Scientist: The target is a type II toxin-antitoxin system HicA family toxin from Nitrososphaerota, possibly one domain of it: MSLRNHNWRDVVKVLSRSGFQITRQKGSHIQLSHNDGRYVTVPRHDPIKEPTLKSILEQAKITKEEFFKQL

The starting binder is a nanobody: QLQLVESGGGLVQAGGSMRLSCAASGFSNINEMGWHRQAPGKQRELVAKILVDFPDYDDSVKGRFTISRDNTKNTVYLQMNSLKVEDTAVYYCAAIEYRYGKDLTYWGQGTQVTVSS

This is the structural model for those sequences.
């Protein structure tokens, strides 16, 4: 399972299913936050670059396995 | 109490325009809103949906229909231009909450759109 070639909408959906809420749109980025203080920013460009997706998942504390399970 | 209330349907001649509205009340969090339609004897099908302010459209309506959302009112709109007889259907508003395990979809009661030739 690869972190390449994923759309920003799918990433936002996974984050939303994990309890994140959209708190701001800032230019080409969507900011999401969780009630426990976690915070991530997702670029609105497809496909999301692999290093960027890794960083988003690390900040969200979502494993690769959980990401693919929630797609 | 969670409610989706559609309005704006009716009778229109082919080539005409119509605007549908759907007001959501009682929801604490709506991730995505959209419109589906069901013609007699057919399955309900997606027309348009909007996540945040980014729309997606079924190919049959691209260029003719525009979805928009007013987040301050939890209201979604569907502007329908260049209407065809084939667009005749009951149009249903949908609101989707993304939830771990299974997303929750809520439906309005529908509004009839009839396009006459």
């Amino acid at each position: 399972m690869s972190l390449r070639n994923h759309n920003w909408r799918d990433v936002v959906k996974v984050l939303s299913r994990s309890g994140f809420q959209i708190t701001r749109q800032k230019g080409s980025h969507i900011q999401l936050s969780h009630n426990d203080g976690r915070y991530v920013t997702v670029p609105r460009h497809d496909p999301i670059k692999e290093p960027t997706l890794k960083s988003i998942l690390e900040q969200a504390k979502i494993t690769k396995e959980e990401f693919f399970k929630q797609l | 109490q969670l409610q989706l209330v559609e309005s704006g349907g009716g009778l229109v001649q082919a080539g005409g325009s119509m605007r549908l509205s759907c007001a959501a009340s009682g929801f604490s969090n709506i991730n995505e809103m959209g419109w589906h339609r069901q013609a007699p004897g057919k399955q309900r099908e997606l027309v348009a949906k909007i996540l945040v302010d980014f729309p997606d459209y079924d190919d049959s309506v691209k260029g003719r229909f525009t979805i928009s959302r007013d987040n301050t009112k939890n209201t979604v709109y569907l502007q329908m231009n260049s209407l065809k007889v084939e667009d005749t259907a009951v149009y249903y508003c949908a609101a989707i909450e993304y939830r771990y395990g299974k997303d929750l979809t809520y439906w309005g009661q529908g509004t009839q759109v009839t396009v006459s030739s």

Where does it sit?

Colleague: On a face of helices and strands, where target Arg9, Lys13, Arg17 and Arg44 offer positive charge and target Trp8, Ile22 and Ile30 offer nonpolar surface. The structures are predictions, and every binding outcome is computed from them rather than measured. Numbering runs sequentially along each chain, without an antibody scheme.

Scientist: Should p.Asp103Tyr, in the binder's CDR3 loop, be avoided?

Colleague: Yes, predicted binding drops. Asp103 forms a salt bridge with target Arg17, which uncharged tyrosine cannot make. That probably explains the loss, though this candidate has no reliable pose.

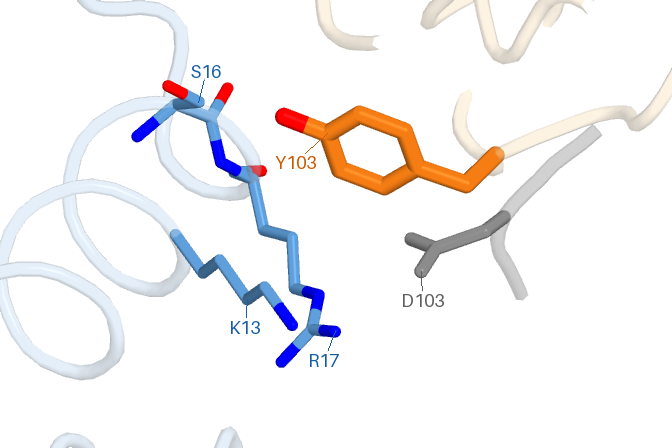
p.Asp103Tyr is overlaid on the earlier pose, with the old side chain gray, the new one orange, and target Lys13, Ser16 and Arg17 blue. Here and below, any dashes link polar atoms that lie close in one sampled model; the text counts only contacts that most of the models share.

Scientist: Is binding preserved with p.Val52His/p.Tyr98Ser?

Colleague: No, it's predicted to fall. Val52, in CDR2, rests against target Gln25, and Tyr98, in CDR3, against target Lys13 and Ser16. Serine may be too small to replace that ring, but the new contacts are uncertain and either mutation could be responsible.

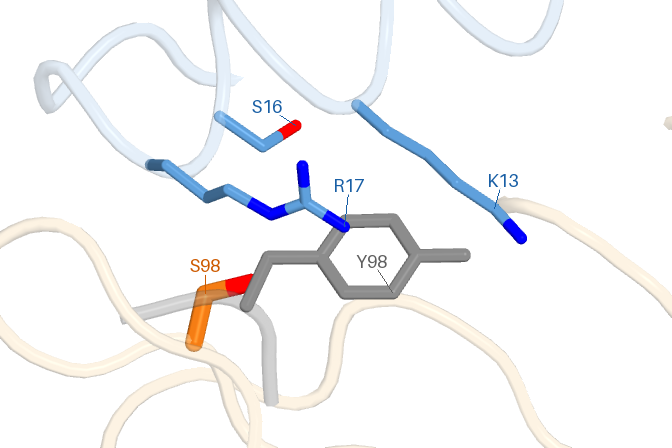
p.Tyr98Ser is shown with target Lys13, Ser16 and Arg17.

Scientist: Good or bad for binding: p.Asp103Lys?

Colleague: Bad, by prediction. No dependable pose emerges, but lysine reverses the charge facing target Arg17, plausibly turning attraction into repulsion.

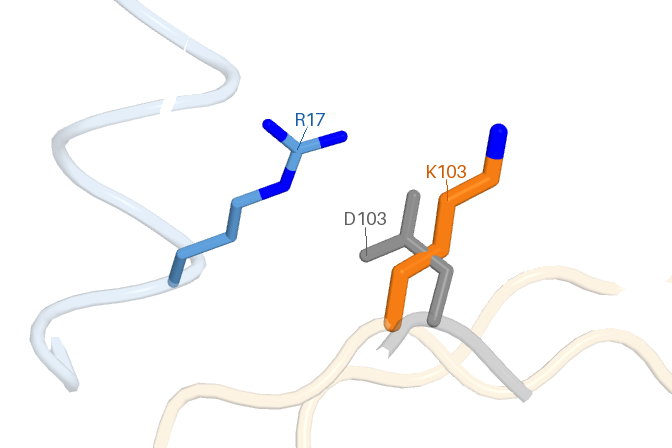
p.Asp103Lys is shown with target Arg17.

Scientist: Does p.Leu51Asp/p.Tyr100Asn compromise binding?

Colleague: Yes, modelled binding falls sharply. Leu51, in CDR2, lies against target Trp8 and Arg9. Tyr100, in CDR3, touches target Gln70 and hydrogen-bonds to target Glu66. The new arrangement is unresolved, though putting a charge against tryptophan may be costly.

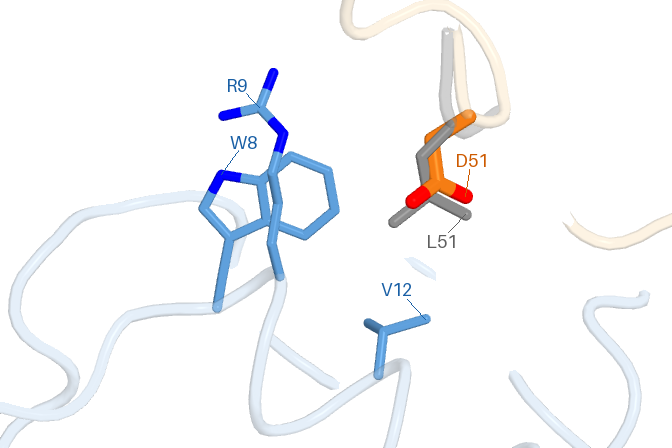
p.Leu51Asp is overlaid on the earlier pose with target Trp8, Arg9 and Val12.

Scientist: Does p.Phe54Tyr/p.Tyr100Glu enhance binding?

Colleague: No, predicted binding is about the same, so the start remains the running best. In CDR2, Tyr54 keeps phenylalanine's contacts with target Trp8, Arg9 and Arg44, adding target Gln25 and Ile30. Glu100 loses target Glu66 and hydrogen-bonds to target Gln70. Gains and losses may cancel.

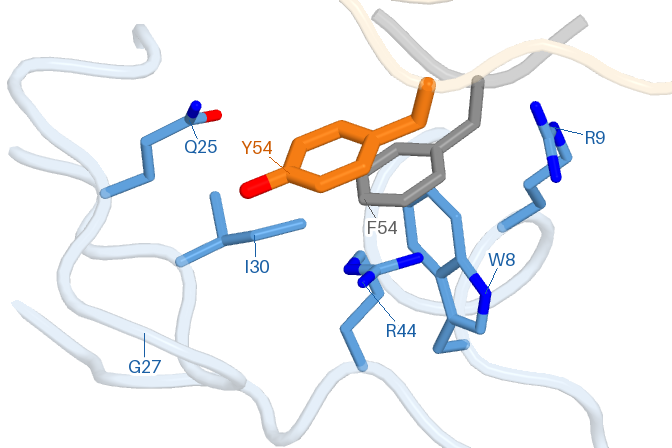
p.Phe54Tyr is shown with target Trp8, Gln25, Ile30 and Arg44.

Scientist: What is the net effect of p.Tyr98Met/p.Asp103Gln?

Colleague: A net loss in computed binding. The ring against target Lys13 and Ser16 goes, as does the charge paired with target Arg17. Either could matter, and the replacements cannot be placed reliably.

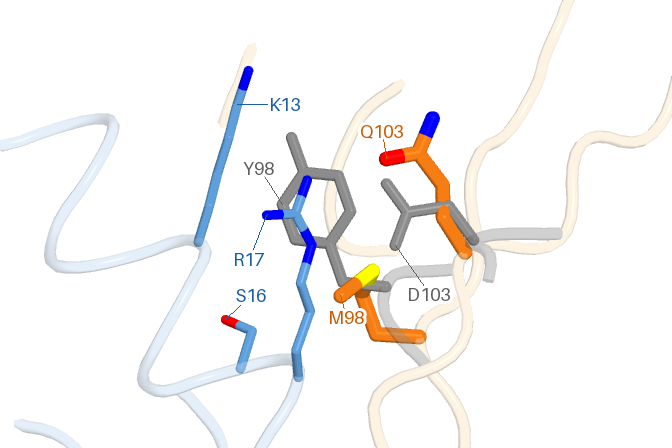
p.Tyr98Met/p.Asp103Gln is overlaid on the earlier pose with target Lys13, Ser16 and Arg17.

Scientist: Should p.Asn29Asp/p.Asp103Glu be avoided?

Colleague: Yes, binding is expected to drop. Asn29, in CDR1, only grazes target Gln21. Glu103 keeps the charge but is longer, so reach toward target Arg17 may matter. With the pose uncertain, Asp29 could equally be responsible.

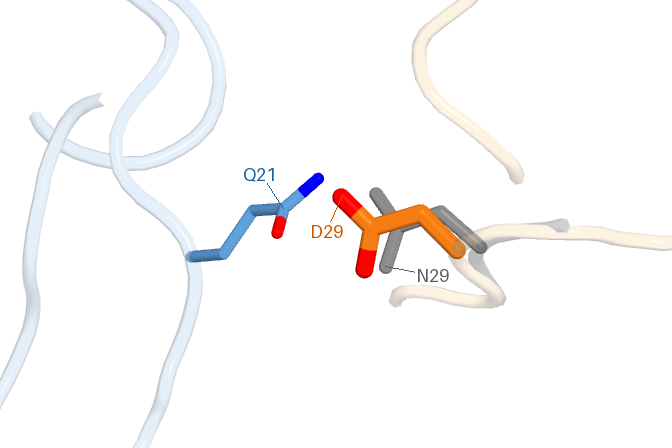
p.Asn29Asp is overlaid on the earlier pose with target Gln21.

Scientist: Is binding preserved with p.Val52Trp/p.Asp56Glu?

Colleague: Preserved and improved in the prediction, making this the running best. Binder position 52 shifts from target Gln25 to Ile22 and Thr23 on the strand, while Glu56, in CDR2, retains the salt bridge to target Arg9. The broad ring may cover the strand better, but neither mutation is tested alone.

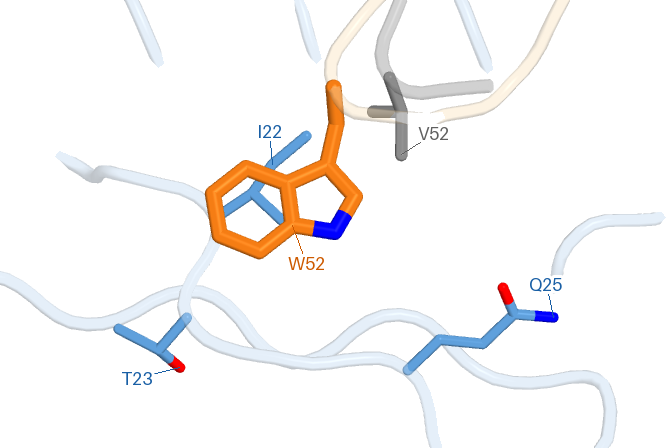
p.Val52Trp is shown with target Ile22, Thr23 and Gln25.

Scientist: Good or bad: p.Asp53Glu/p.Tyr98Lys?

Colleague: Bad, with a large predicted loss. Binder Asp53, initially paired with target Arg44, only brushes target Gln25 in the running best. Lys98 would replace a ring with positive charge beside target Lys13, suggesting repulsion, though no trustworthy pose confirms it.

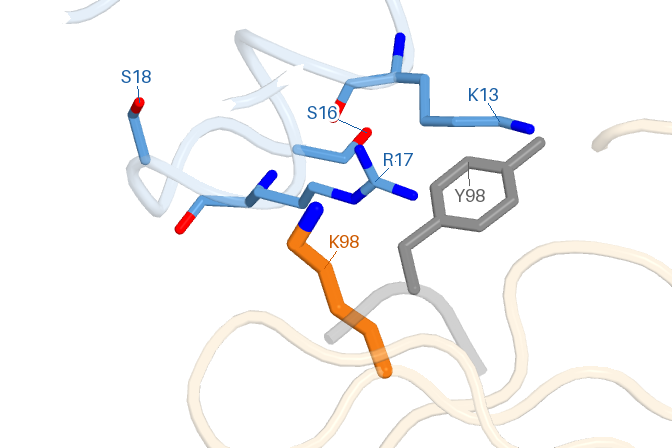
p.Tyr98Lys is overlaid on the earlier pose with target Lys13, Ser16 and Arg17.

Scientist: Does p.Trp52Ile/p.Tyr100Asn compromise binding relative to the running best?

Colleague: Yes, modelled binding weakens. Trp52 covers target Ile22 and Thr23, and Tyr100 meets target Gln70. The smaller replacements may not reach as well, but their placement is unclear.

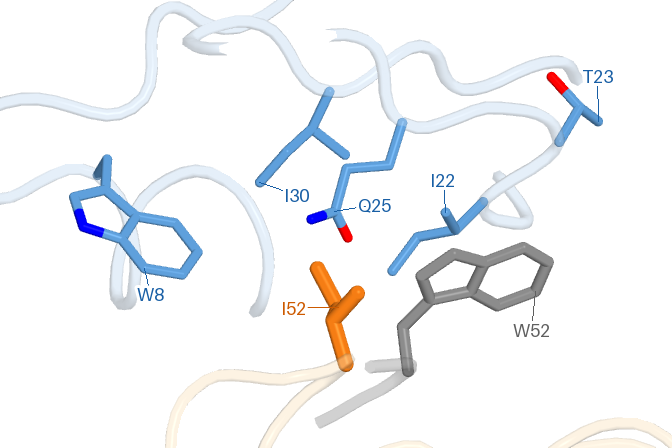
p.Trp52Ile is shown with target Ile22, Thr23 and Gln25.

Scientist: Does p.Arg99Glu/p.Asp103Asn enhance binding?

Colleague: No, it reduces predicted binding. In the running best, Arg99 has a backbone hydrogen bond with target Arg17, and Asp103 bridges to target Lys13 and Arg17. The new pose is doubtful, but neutral asparagine cannot form salt bridges, which may contribute.

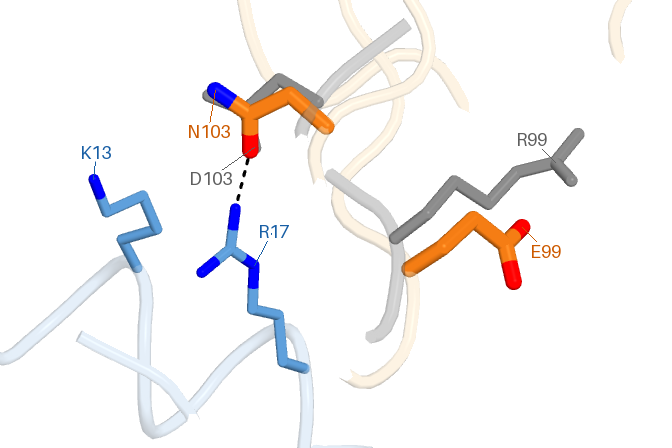
p.Arg99Glu/p.Asp103Asn is shown with target Lys13 and Arg17.

Scientist: What is the net effect of p.Trp52Phe/p.Tyr100Gln?

Colleague: A net gain in computed binding, and both mutations carry forward. Phe52 keeps target Ile22 and Thr23 and adds target Arg24, while Gln100 touches target Gln70 as tyrosine does. The smaller ring may fit the strand better, although the credit cannot be divided.

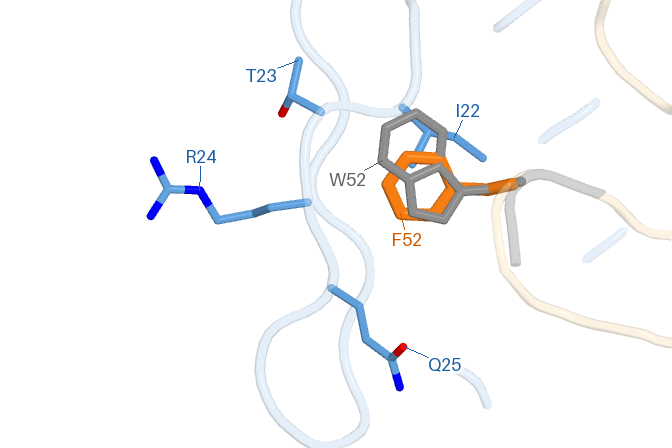
p.Trp52Phe is shown with target Ile22, Thr23 and Arg24.

Scientist: Should p.Phe54His be avoided?

Colleague: Yes, predicted binding drops steeply. Phe54 nestles among target Trp8, Gln25, Ile30 and Arg44. Histidine keeps most of that packing and hydrogen-bonds to target Gln25 and Arg44, while binder Glu32 gains a salt bridge to target Arg9. The contacts don't explain the loss; perhaps shielding a more polar ring from water costs more than those bonds repay.

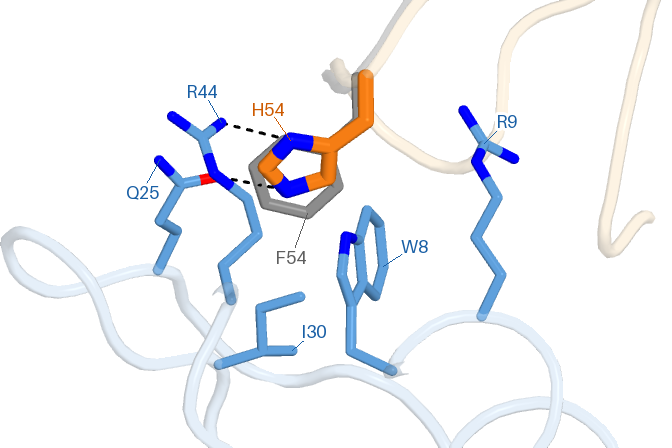
p.Phe54His is shown with target Trp8, Gln25, Ile30 and Arg44.

Scientist: Is binding preserved with p.Phe52Lys/p.Tyr98Phe?

Colleague: No, it's greatly reduced in the prediction. Lys52 would swap ring packing for positive charge near target Arg24, and Phe98 removes the hydroxyl from the ring against target Lys13 and Ser16. Both remain suspects, and there is no firm pose to inspect.

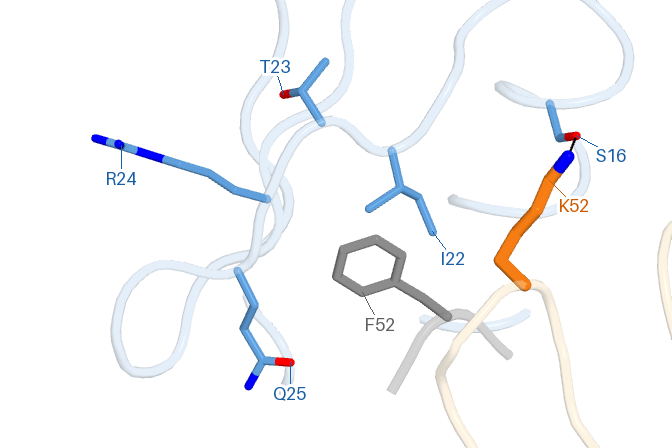
p.Phe52Lys is shown with target Ile22, Thr23 and Arg24.

Scientist: Good or bad: p.Pro55Glu/p.Glu56Trp?

Colleague: Very bad for modelled binding. Pro55 skims target Arg9, while Glu56 lies along it and pairs with its charge. Tryptophan cannot keep that salt bridge, and losing proline may loosen CDR2, though the resulting geometry is uncertain.

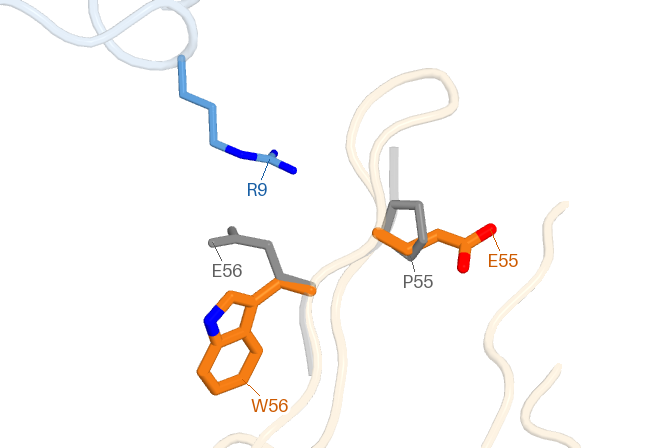
p.Pro55Glu/p.Glu56Trp is overlaid on the earlier pose with target Arg9.

Scientist: Does p.Asn29Tyr compromise binding?

Colleague: No, it's a predicted improvement and becomes the running best. Asn29 by now hydrogen-bonds to target Gln21. Tyrosine instead leans on that residue and hydrogen-bonds to the backbone of target Ile22, while binder Asn31 gains a hydrogen bond to target Ser16. A long ring with a polar tip seems to suit this strand.

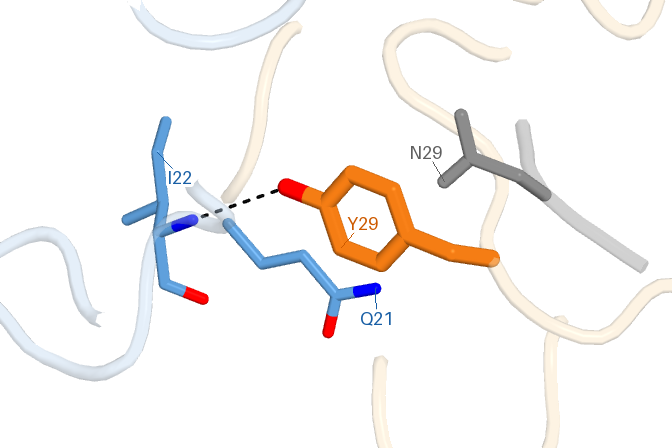
p.Asn29Tyr is shown with target Gln21 and Ile22.

Scientist: Does p.Tyr29Thr/p.Phe52Val enhance binding?

Colleague: No, it sharply reduces computed binding. Thr29 hydrogen-bonds to target Gln21 but loses tyrosine's packing and backbone bond, and Val52 retains only target Ile22. Binder Leu51 shifts from target Ile22 to Arg9, and CDR3 loses bonds to target Lys13 and Arg17. Shrinking both side chains may unsettle the wider interface.

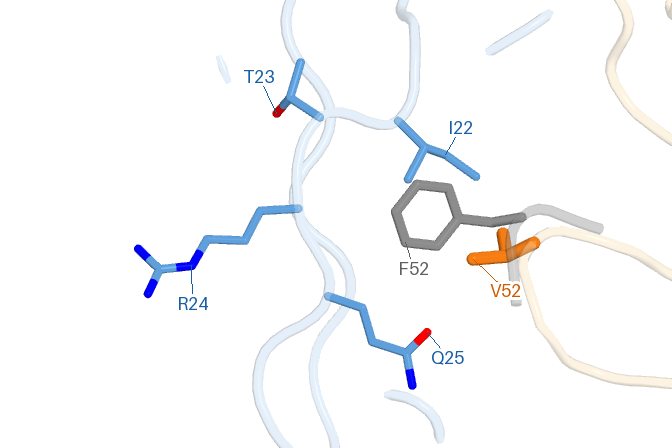
p.Phe52Val is shown with target Ile22, Thr23 and Arg24.

Scientist: What is the net effect of p.Asn31His, in CDR1?

Colleague: A large net loss in predicted binding. Histidine touches target Ser16 without asparagine's hydrogen bond. Despite some new contacts, binder Leu51 loses target Trp8, binder Phe52 loses target Thr23, and binder Lys49 approaches the like charge of target Lys13. The bulkier ring may nudge the binder out of position.

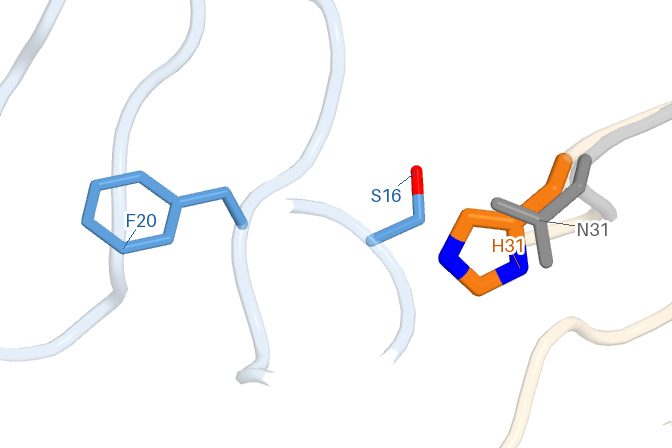
p.Asn31His is shown with target Ser16 and Phe20.

Scientist: Which candidate is best overall?

Colleague: The one carrying p.Asn29Tyr/p.Val52Phe/p.Asp56Glu/p.Tyr100Gln. It is predicted to bind far better than the start, with moderate confidence in its interface: QLQLVESGGGLVQAGGSMRLSCAASGFSYINEMGWHRQAPGKQRELVAKILFDFPEYDDSVKGRFTISRDNTKNTVYLQMNSLKVEDTAVYYCAAIEYRQGKDLTYWGQGTQVTVSS

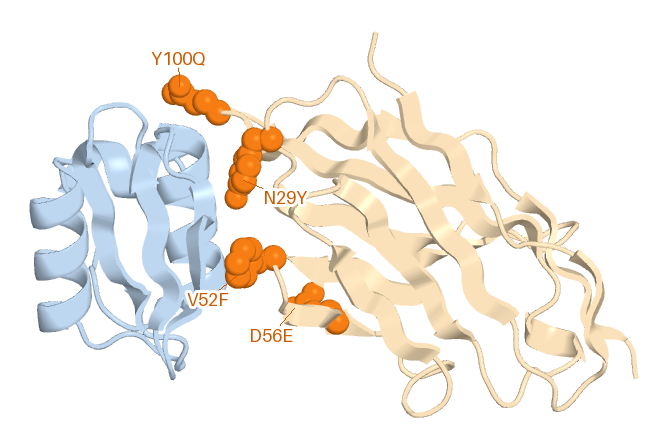
The final complex shows the target in pale blue, the binder in pale orange, and side chains differing from the start as orange spheres.

Scientist: What does this target want from a binder?

Colleague: The predictions favor acids facing its positive charges: binder Glu56 at target Arg9, and binder Asp103 at target Lys13 and Arg17. They favor aromatic rings at binder positions 29 and 52 along the strand, and nonpolar Leu51 and Phe54 around target Trp8, with tyrosine apparently tolerated at 54. Compact, polar Asn31 and aromatic Tyr98 suit the helix around target Ser16, while binder position 100 needs no ring to meet target Gln70.

They disfavor removing or reversing the charge at binder position 103, and histidine at 31 or 54. Paired mutations also caution, less conclusively, against shrinking the binder's rings at 29 and 52, placing lysine at 52 or 98, charging 51, or losing the acid at 56.